Designing an antibody Fv against a YkuS family protein

The surface this binder covers is built from a short strand, the loops at either end of it, and two helical stretches. It belongs to a YkuS family protein from Eubacteriales, and it offers exposed backbone as well as polar and nonpolar side chains.

Target: MKRVGVEKSLQNVKTFLSNEGYDVVEFENNNSDIRNLDAVVVTGQSNNFLGMQNTTTKAPVISADGCTPEDIKNQLTNTFS

Starting binder: VH: QVQLVQSGAEVKKPGASVKVSCKASGYGLKFMNINWMRQAPGQGLEWMGWINLKDGETTYADKFQGRVTFTLDTSISTAYMELSRLRSDDTAVYYCARQNIKLIDKSLRKWGQGTLVTVSS VL: DVVMTQSPLSLPVTLGQPASISCRSSQSLLDSNGFNYLHWYLQKPGQSPQLLIYLASRQFWGVPDRFSGSGSGTDFTLKISRVEAEDVGVYYCMQSLQSSLTFGQGTKLEIK

Predicted complex (target, then binder):
Amino acid sequence: MKRVGVEKSLQNVKTFLSNEGYDVVEFENNNSDIRNLDAVVVTGQSNNFLGMQNTTTKAPVISADGCTPEDIKNQLTNTFS
Amino acid sequence: QVQLVQSGAEVKKPGASVKVSCKASGYGLKFMNINWMRQAPGQGLEWMGWINLKDGETTYADKFQGRVTFTLDTSISTAYMELSRLRSDDTAVYYCARQNIKLIDKSLRKWGQGTLVTVSS
Amino acid sequence: DVVMTQSPLSLPVTLGQPASISCRSSQSLLDSNGFNYLHWYLQKPGQSPQLLIYLASRQFWGVPDRFSGSGSGTDFTLKISRVEAEDVGVYYCMQSLQSSLTFGQGTKLEIK
């Protein structure tokens, strides 16, 4: 099961990805443990990437801007293949 | 999985044009730029530009501006690179590679197999 | 365009020994978001390039742990802790901070 971090403001994405079988972990800023995530989904307005660079050595960062939840699922599928 | 499959090798004479295809398959293609690179025999990688698979927007490297054209057939998810007025120093392997515009890193994660273009008199 | 300069251009290495490749950019690759937009690729003989390290220090999926990247701003290093025969090929750094991508000249790694 892939573990996907989702920025707290993206509740619709969290719900959708959880229903698709992903292990979704919410995060906000650097107060969350985001180590061992397989991918991270953020808003395009967030400049709070600084905490991610210390804990996500393999996890790609995906922007949710202009994306439906299904678009984000397709991006995850492409990233994990 | 996303795959990039390029057209086969070409032999051309100086002054001709060549058109190389790069077919993308998989999910999430609407957020993908196809980047084109070339590599002359024994030389390094040289970026030529990119085309967006959704809307056909293009950017060309200055060196190739005016000689290269990128086009797109959205119905088959295939990008094309056409290089005109070929010279012998255009002999190279031409690669396409995908860049996902929704990934922050903008790296080239998947590459096509390459297409050898030989320009000889 | 950002100029990328690699050294050395030729790197003969004994099996099992470490190797180090330097990449320097003509301008900083550190973005305001805190990431360095520098990536490392390996082109094995007869193959397409493959991503090894992205954003300076992040291992791509499936890349052995003996590969590591470091550096920030204009100076970056790729290290191989113990060179194996399968590591032979040409290593390239590439920047993606600008929309026009640029590659280093390549470093040819050979087993001596």

Numbering runs sequentially along each chain and follows no antibody scheme. At the start, CDR-H3 pairs its backbone with the target strand at Val61 and Ser63. CDR-H1 lies along the target helix bearing Asp71 to Asn78, CDR-L1 meets target Phe49 and Gln53, and CDR-L2 reaches the loop around target Thr57.

All structures and binding changes here come from computer prediction, not from measurement. Each mutant is built from and compared with the template, meaning the best design so far.

1. The first mutant has glutamine in place of heavy-chain Lys102, methionine in place of heavy-chain Leu103, and tyrosines in place of light-chain Asn33 and Phe35. As a result, much predicted affinity is lost. In the template, the two heavy-chain residues sit against target Ile62, Ser63 and Cys67, while light-chain Phe35 rests on target Phe49 and Gln53. The mutant has no reliable bound structure, and the loss cannot be assigned to any one mutation.

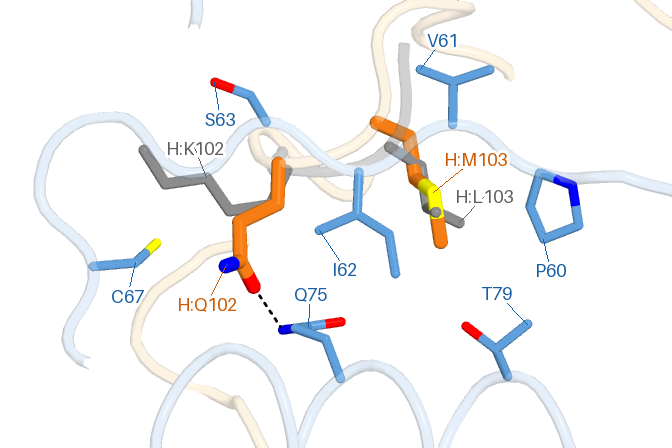
Glutamine and methionine in place of heavy-chain Lys102 and Leu103 near target Ile62 and Ser63, with old side chains gray, new ones orange and target residues blue. In every panel, a dashed line is a polar contact in that particular model; the text counts only contacts that most of the models share.

2. According to the prediction, leucine in place of heavy-chain Lys102 makes the binder much worse at holding the target. The lysine pairs its backbone with target Ser63, touches target Cys67 and hydrogen-bonds to the backbone of target Asp65. A leucine side chain cannot make that last bond, which may matter in this template, although the mutant's position is too uncertain to confirm it.

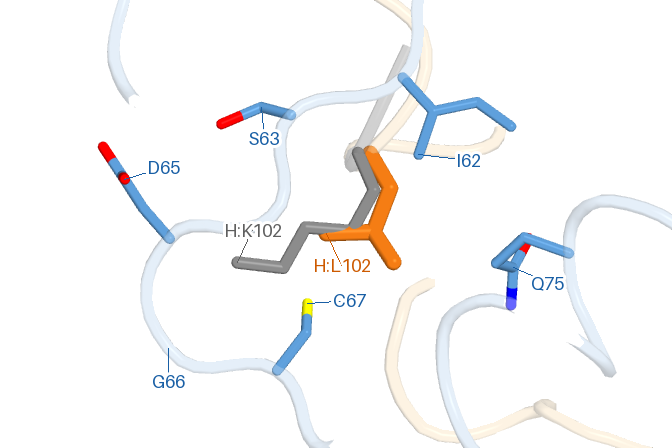
Leucine in place of heavy-chain Lys102, near target Ser63, Asp65 and Cys67.

3. Introduced alone, glutamine in place of heavy-chain Lys102 compromises the predicted affinity. Glutamine can donate hydrogen bonds, but it is shorter than lysine and uncharged. No dependable complex emerges, so we can only infer that polarity alone does not replace the lysine here.

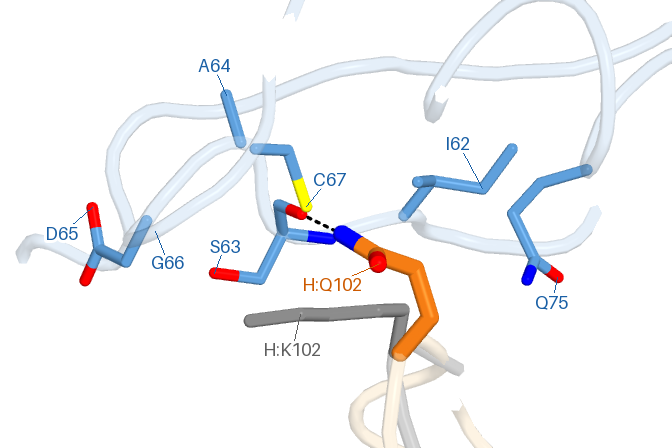
Glutamine in place of heavy-chain Lys102, beside target Ser63 to Cys67.

4. Given methionines in place of heavy-chain Tyr27 and light-chain Gln59, the mutant is expected to roughly equal the template in binding. Heavy-chain Met27 keeps the contact with target Asn74 and the backbone hydrogen bond to target Asn78, but lets go of target Thr77. Light-chain Met59 stays against target Lys58 without the backbone bond to target Thr57. The lost contacts appear dispensable, but with no gain, neither mutation is kept.

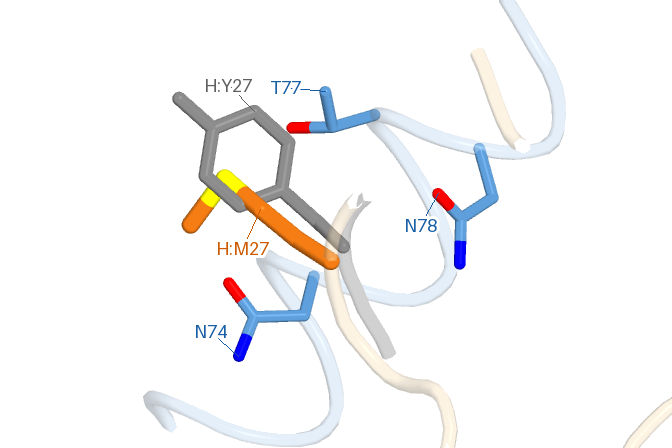
Methionine in place of heavy-chain Tyr27, near target Asn74, Thr77 and Asn78.

5. With asparagine in place of heavy-chain Arg98, modelled binding is about the same. The arginine only grazes target Asn78, and the shorter asparagine makes no lasting contact. The backbone bond from heavy-chain Gly28 to target Gln75 also disappears, at no evident cost. The template stays as it is.

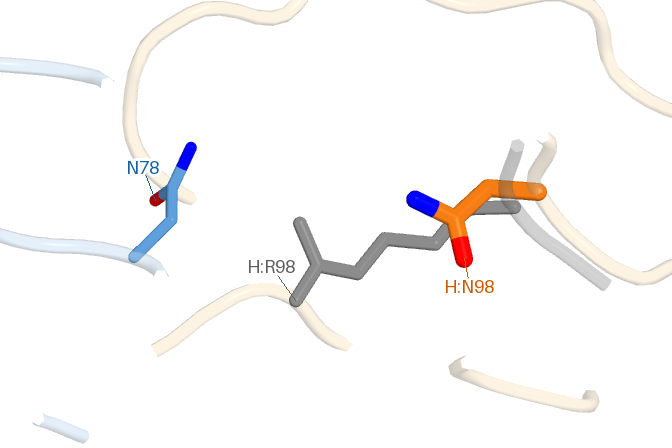
Asparagine in place of heavy-chain Arg98, near target Asn78.

6. The mutant with phenylalanine in place of heavy-chain Arg109 is set against the template, and its computed binding is inferior. The arginine merely brushes target Pro60 and Thr79, and the mutant cannot be placed with confidence. The contacts therefore do not explain the loss.

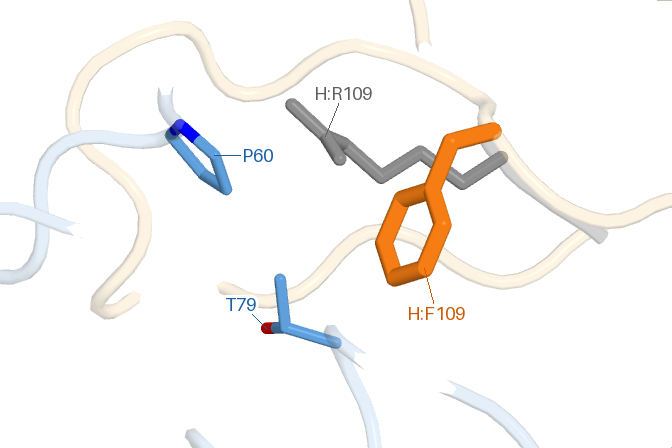
Phenylalanine in place of heavy-chain Arg109, near target Pro60 and Thr79.

7. Next come isoleucine in place of heavy-chain Leu103, tyrosine in place of heavy-chain Arg109, aspartate in place of light-chain Asn33 and tyrosine in place of light-chain Phe35. As a result, predicted affinity falls sharply. Heavy-chain Leu103 lies against target Ile62, and isoleucine, which branches closer to the backbone, may fit differently. The aromatic replacement of heavy-chain Arg109 also recalls mutant 6. No trustworthy complex is available, and the causes cannot be separated.

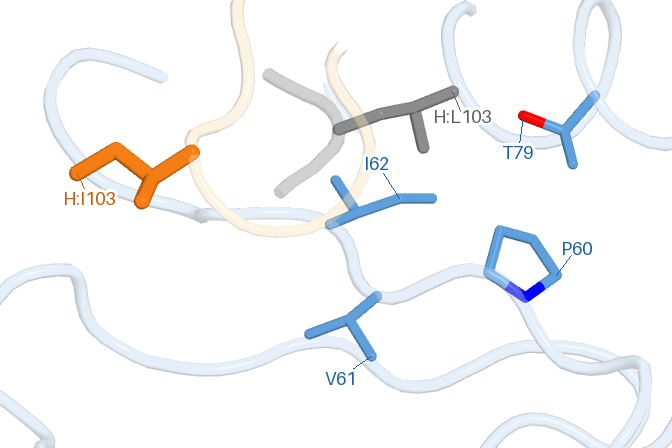
Isoleucine in place of heavy-chain Leu103, overlaid on the template's pose near target Val61 and Ile62.

8. This mutant has serine, phenylalanine and glutamine in place of heavy-chain Gly28, Met32 and Lys102, plus phenylalanine in place of light-chain Arg58. According to the prediction, it is far worse at holding the target. Light-chain Arg58 hydrogen-bonds to the target backbone at Met52, Thr56 and Ala59, which a phenyl ring cannot do, and the glutamine is already unfavorable alone. Heavy-chain Gly28 bonds to target Gln75, whereas heavy-chain Met32 has no regular partner on the target. The new contacts are unresolved.

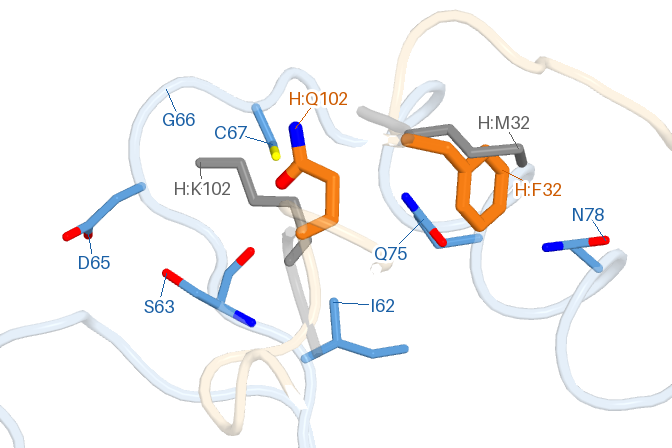
Glutamine and phenylalanine in place of heavy-chain Lys102 and Met32, with target Ser63, Cys67 and Gln75.

9. Introduced together, tyrosine in place of light-chain Asn33 and lysine in place of light-chain Arg58 give a lower predicted affinity. The tyrosine settles against target Leu50, but the lysine only skims target Asn54 and Thr57, and the arginine's bonds to the target backbone are gone. Heavy-chain Ile104 also leaves target Phe49. The likelier cause is the loss of arginine's broad guanidinium group, which can bridge several carbonyls, though this pair does not isolate it.

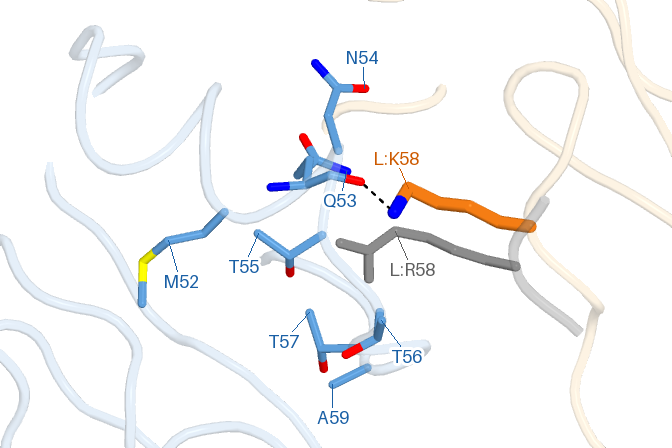
Lysine in place of light-chain Arg58, near target Met52, Thr56, Thr57 and Ala59.

10. Given tyrosine in place of light-chain Gln59, the mutant is expected to bind about as well as the template. Like methionine earlier, tyrosine keeps the contact with target Lys58 and gives up the backbone bond to target Thr57. The position seems to have room for a ring without profiting from it, and glutamine stays.

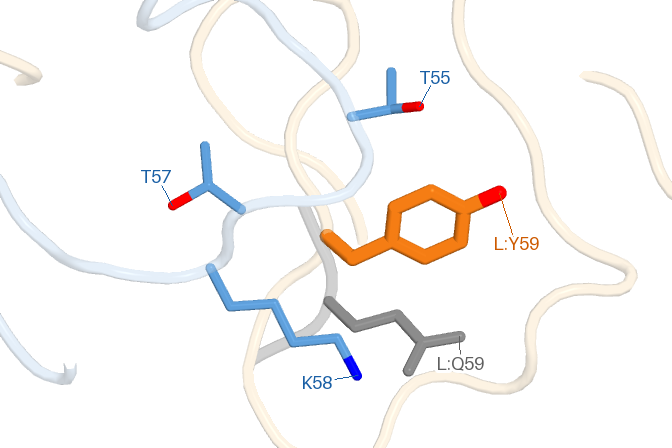
Tyrosine in place of light-chain Gln59, near target Thr57 and Lys58.

11. With arginine, glutamate and glycine in place of heavy-chain Tyr27, Lys30 and Lys110, and glutamine in place of light-chain Tyr54, modelled binding is weaker. Heavy-chain Lys30 forms a salt bridge with target Asp71, so glutamate plausibly brings repulsion. The mutant also removes the heavy-chain ring lying on target Asn74 and Thr77, and the light-chain hydroxyl bonded to the backbone of target Lys58. Its placement is uncertain, and any of the mutations could contribute.

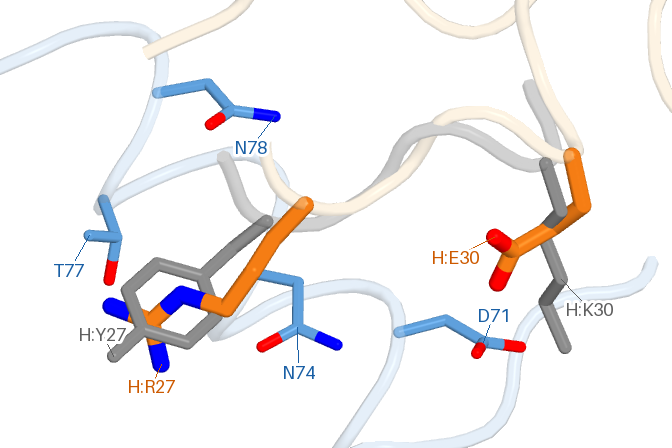
Arginine and glutamate in place of heavy-chain Tyr27 and Lys30, near target Asp71, Asn74 and Thr77.

12. As a result of threonine in place of light-chain Gln59, predicted affinity is neither clearly gained nor lost. Threonine lacks the backbone bond to target Thr57 and hardly reaches target Lys58. Since three quite different replacements are tolerated, this side chain probably contributes little. The template is unchanged.

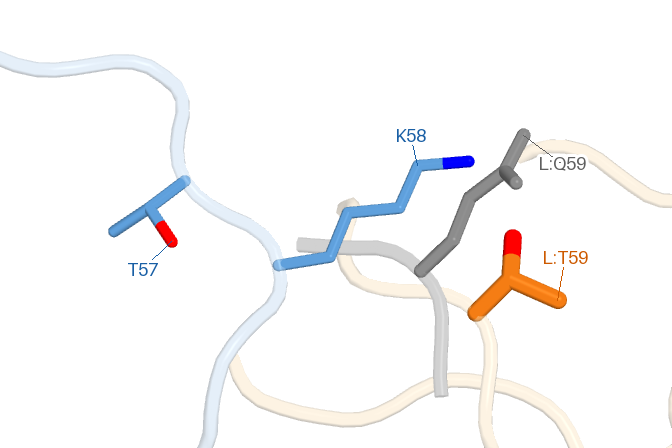
Threonine in place of light-chain Gln59, near target Thr57 and Lys58.

13. According to the prediction, serine in place of light-chain Phe35 makes the binder worse at holding the target. The phenyl ring covers target Phe49 and Gln53, and small, polar serine offers no comparable surface. Although the mutant yields no convincing complex, this single mutation suggests that the site needs nonpolar bulk.

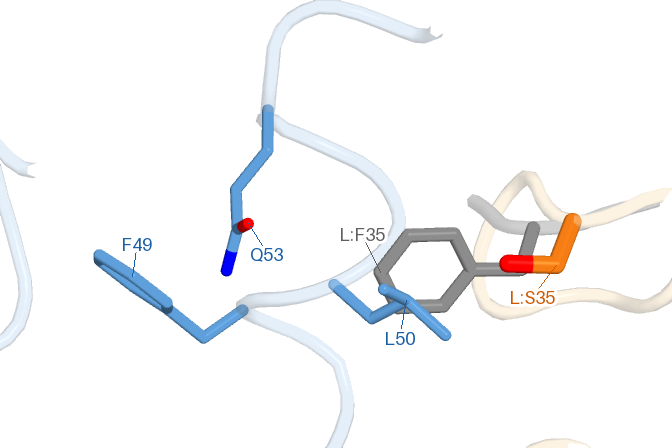
Serine in place of light-chain Phe35, near target Phe49, Leu50 and Gln53.

14. Introduced together, threonine in place of heavy-chain Gly28 and asparagine in place of heavy-chain Lys102 severely compromise the predicted affinity. Asparagine may be too short to reach target Asp65 and Cys67 as lysine does. Threonine adds a branched side chain where the glycine backbone bonds to target Gln75. Either could be responsible, and the bound arrangement is undetermined.

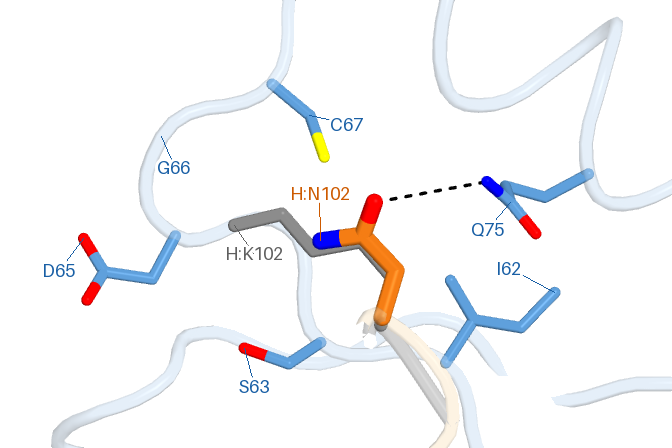
Asparagine in place of heavy-chain Lys102, near target Ser63, Asp65 and Cys67.

15. Given serine in place of heavy-chain Gly28 and tyrosine in place of light-chain Phe35, the mutant is expected to surpass the template in binding. The serine touches target Asn74, and its backbone bonds to target Asn78 instead of Gln75. The light-chain ring shifts from target Phe49 and Gln53 to Gly51. Heavy-chain Ile104 trades target Phe49 for Asn47, heavy-chain Lys30 adds packing against target Asp71, and light-chain Asn33 meets target Asn48, while light-chain Arg58 loses its bond to target Met52. Such scattered changes suggest that the interface resettles, so neither mutation takes sole credit. Both enter the template.

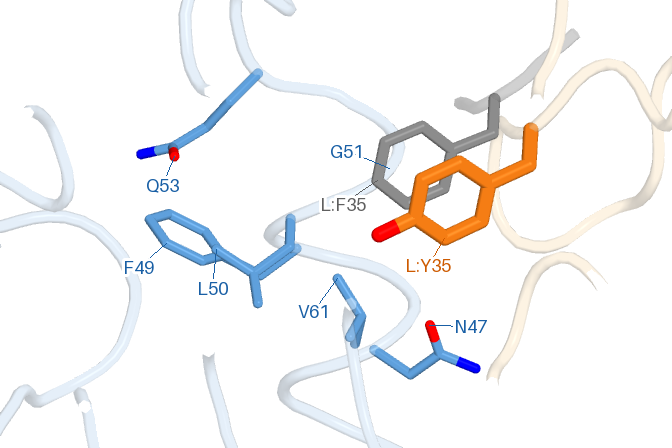
Tyrosine in place of light-chain Phe35, near target Asn47, Phe49 and Gly51.

16. With phenylalanine in place of light-chain Tyr54, modelled binding is stronger. Removing the hydroxyl from this framework residue ends its hydrogen bond to the backbone of target Lys58, and the ring now lies on target Ala59 and Pro60. That small nonpolar patch appears to suit a plain ring better than a phenol. Heavy-chain Ile104 loses contact with target Asn47. The mutation is carried forward.

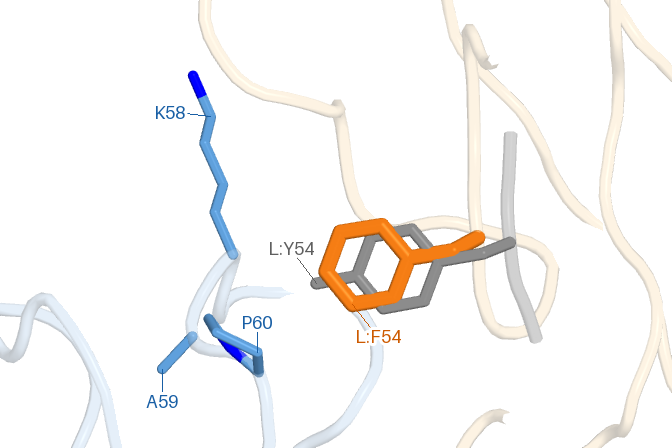
Phenylalanine in place of light-chain Tyr54, near target Lys58, Ala59 and Pro60.

17. This mutant has aspartate and leucine in place of heavy-chain Asn100 and Lys102, with tyrosine and phenylalanine in place of light-chain Asn33 and Tyr35. Set against the template, its computed binding is superior. Heavy-chain Asp100 keeps the hydrogen bond to target Gln75 and now presses against it, as do heavy-chain Leu102 and Leu103. Heavy-chain Leu102 gives up the bond to target Asp65 but retains its contacts with target Ser63 and Cys67. Light-chain Tyr33 stays on target Asn47 and Asn48, and the restored light-chain Phe35 spreads from target Asn47 onto Leu50, Gly51 and Val61. Heavy-chain Val2 and Arg98 engage target Asn78, while CDR-H1 sheds some contacts. The leucine that hurts in mutant 2 is thus accommodated, presumably because its surroundings differ. All four mutations are kept, with their separate effects unknown.

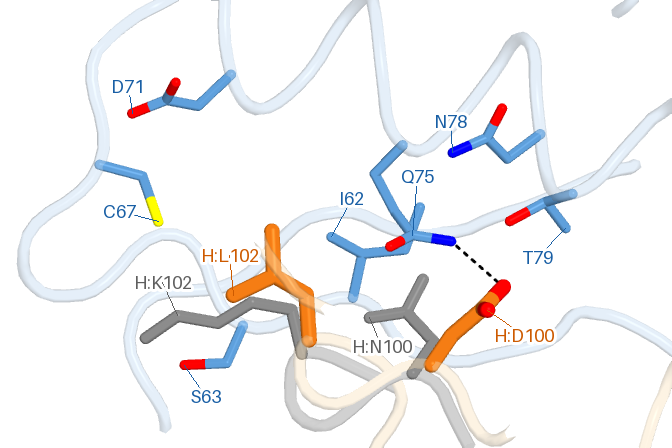
Leucine and aspartate in place of heavy-chain Lys102 and Asn100, near target Ser63, Cys67 and Gln75.

18. Here histidines stand in place of heavy-chain Asp100 and light-chain Tyr33, with glutamine and tyrosine in place of light-chain Gly34 and Leu55. As a result, a great deal of predicted affinity is lost. In the template, heavy-chain Asp100 bonds to target Gln75, light-chain Tyr33 covers target Asn47 and Asn48, light-chain Gly34 just reaches target Gly51, and the backbone of light-chain Leu55 bonds to target Asn54. Three replacements add bulk, so crowding is possible, but there is no reliable structure to show it. None is kept.

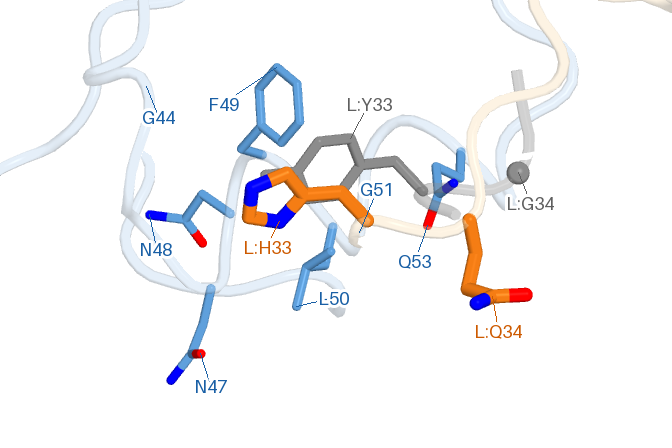
Histidine and glutamine in place of light-chain Tyr33 and Gly34, near target Asn47, Asn48 and Gly51.

The best design overall is mutant 17, which is predicted to bind far better than the starting binder. It differs from the start by heavy-chain Ser28, Asp100 and Leu102 and light-chain Tyr33 and Phe54.

Final binder: VH: QVQLVQSGAEVKKPGASVKVSCKASGYSLKFMNINWMRQAPGQGLEWMGWINLKDGETTYADKFQGRVTFTLDTSISTAYMELSRLRSDDTAVYYCARQDILLIDKSLRKWGQGTLVTVSS VL: DVVMTQSPLSLPVTLGQPASISCRSSQSLLDSYGFNYLHWYLQKPGQSPQLLIFLASRQFWGVPDRFSGSGSGTDFTLKISRVEAEDVGVYYCMQSLQSSLTFGQGTKLEIK

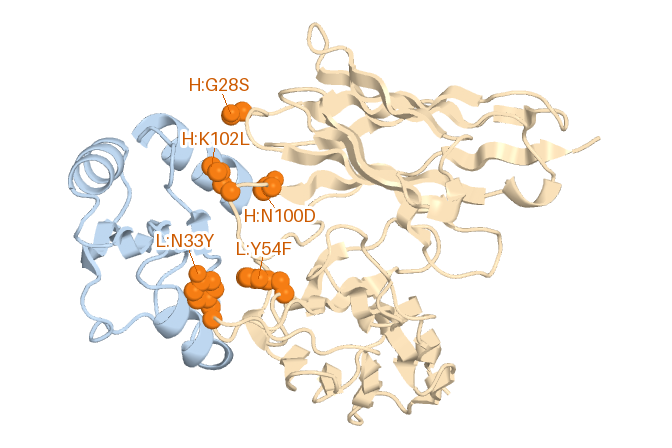
The final complex, with the target pale blue, the binder pale orange and side chains that differ from the start as orange spheres.

For this target, the predictions favor a CDR-H3 that pairs with the exposed strand, through backbone bonds from heavy-chain Leu102 and Ile104 to target Ser63 and Val61. Nonpolar side chains at heavy-chain positions 102 to 104 cover target Val61, Ile62, Cys67 and Gln75, and a compact hydrogen-bonding residue at heavy-chain position 100 engages that glutamine. Along the adjacent helix, the favored design has a small residue at heavy-chain position 28 and a positive charge at heavy-chain position 30, facing target Asp71.

In the light chain, the predictions favor an aromatic ring at position 35 against the helix around target Gly51, phenylalanine at position 54 over target Ala59 and Pro60, and arginine at position 58 to bond with the target backbone. Light-chain position 59 is permissive. They argue against a small polar residue at light-chain position 35, an aromatic replacement for heavy-chain Arg109 and, less directly, any loss of light-chain Arg58. Replacing heavy-chain Lys102 is disfavored in every test on the starting template, so leucine there is supported only together with the other mutations of the final design.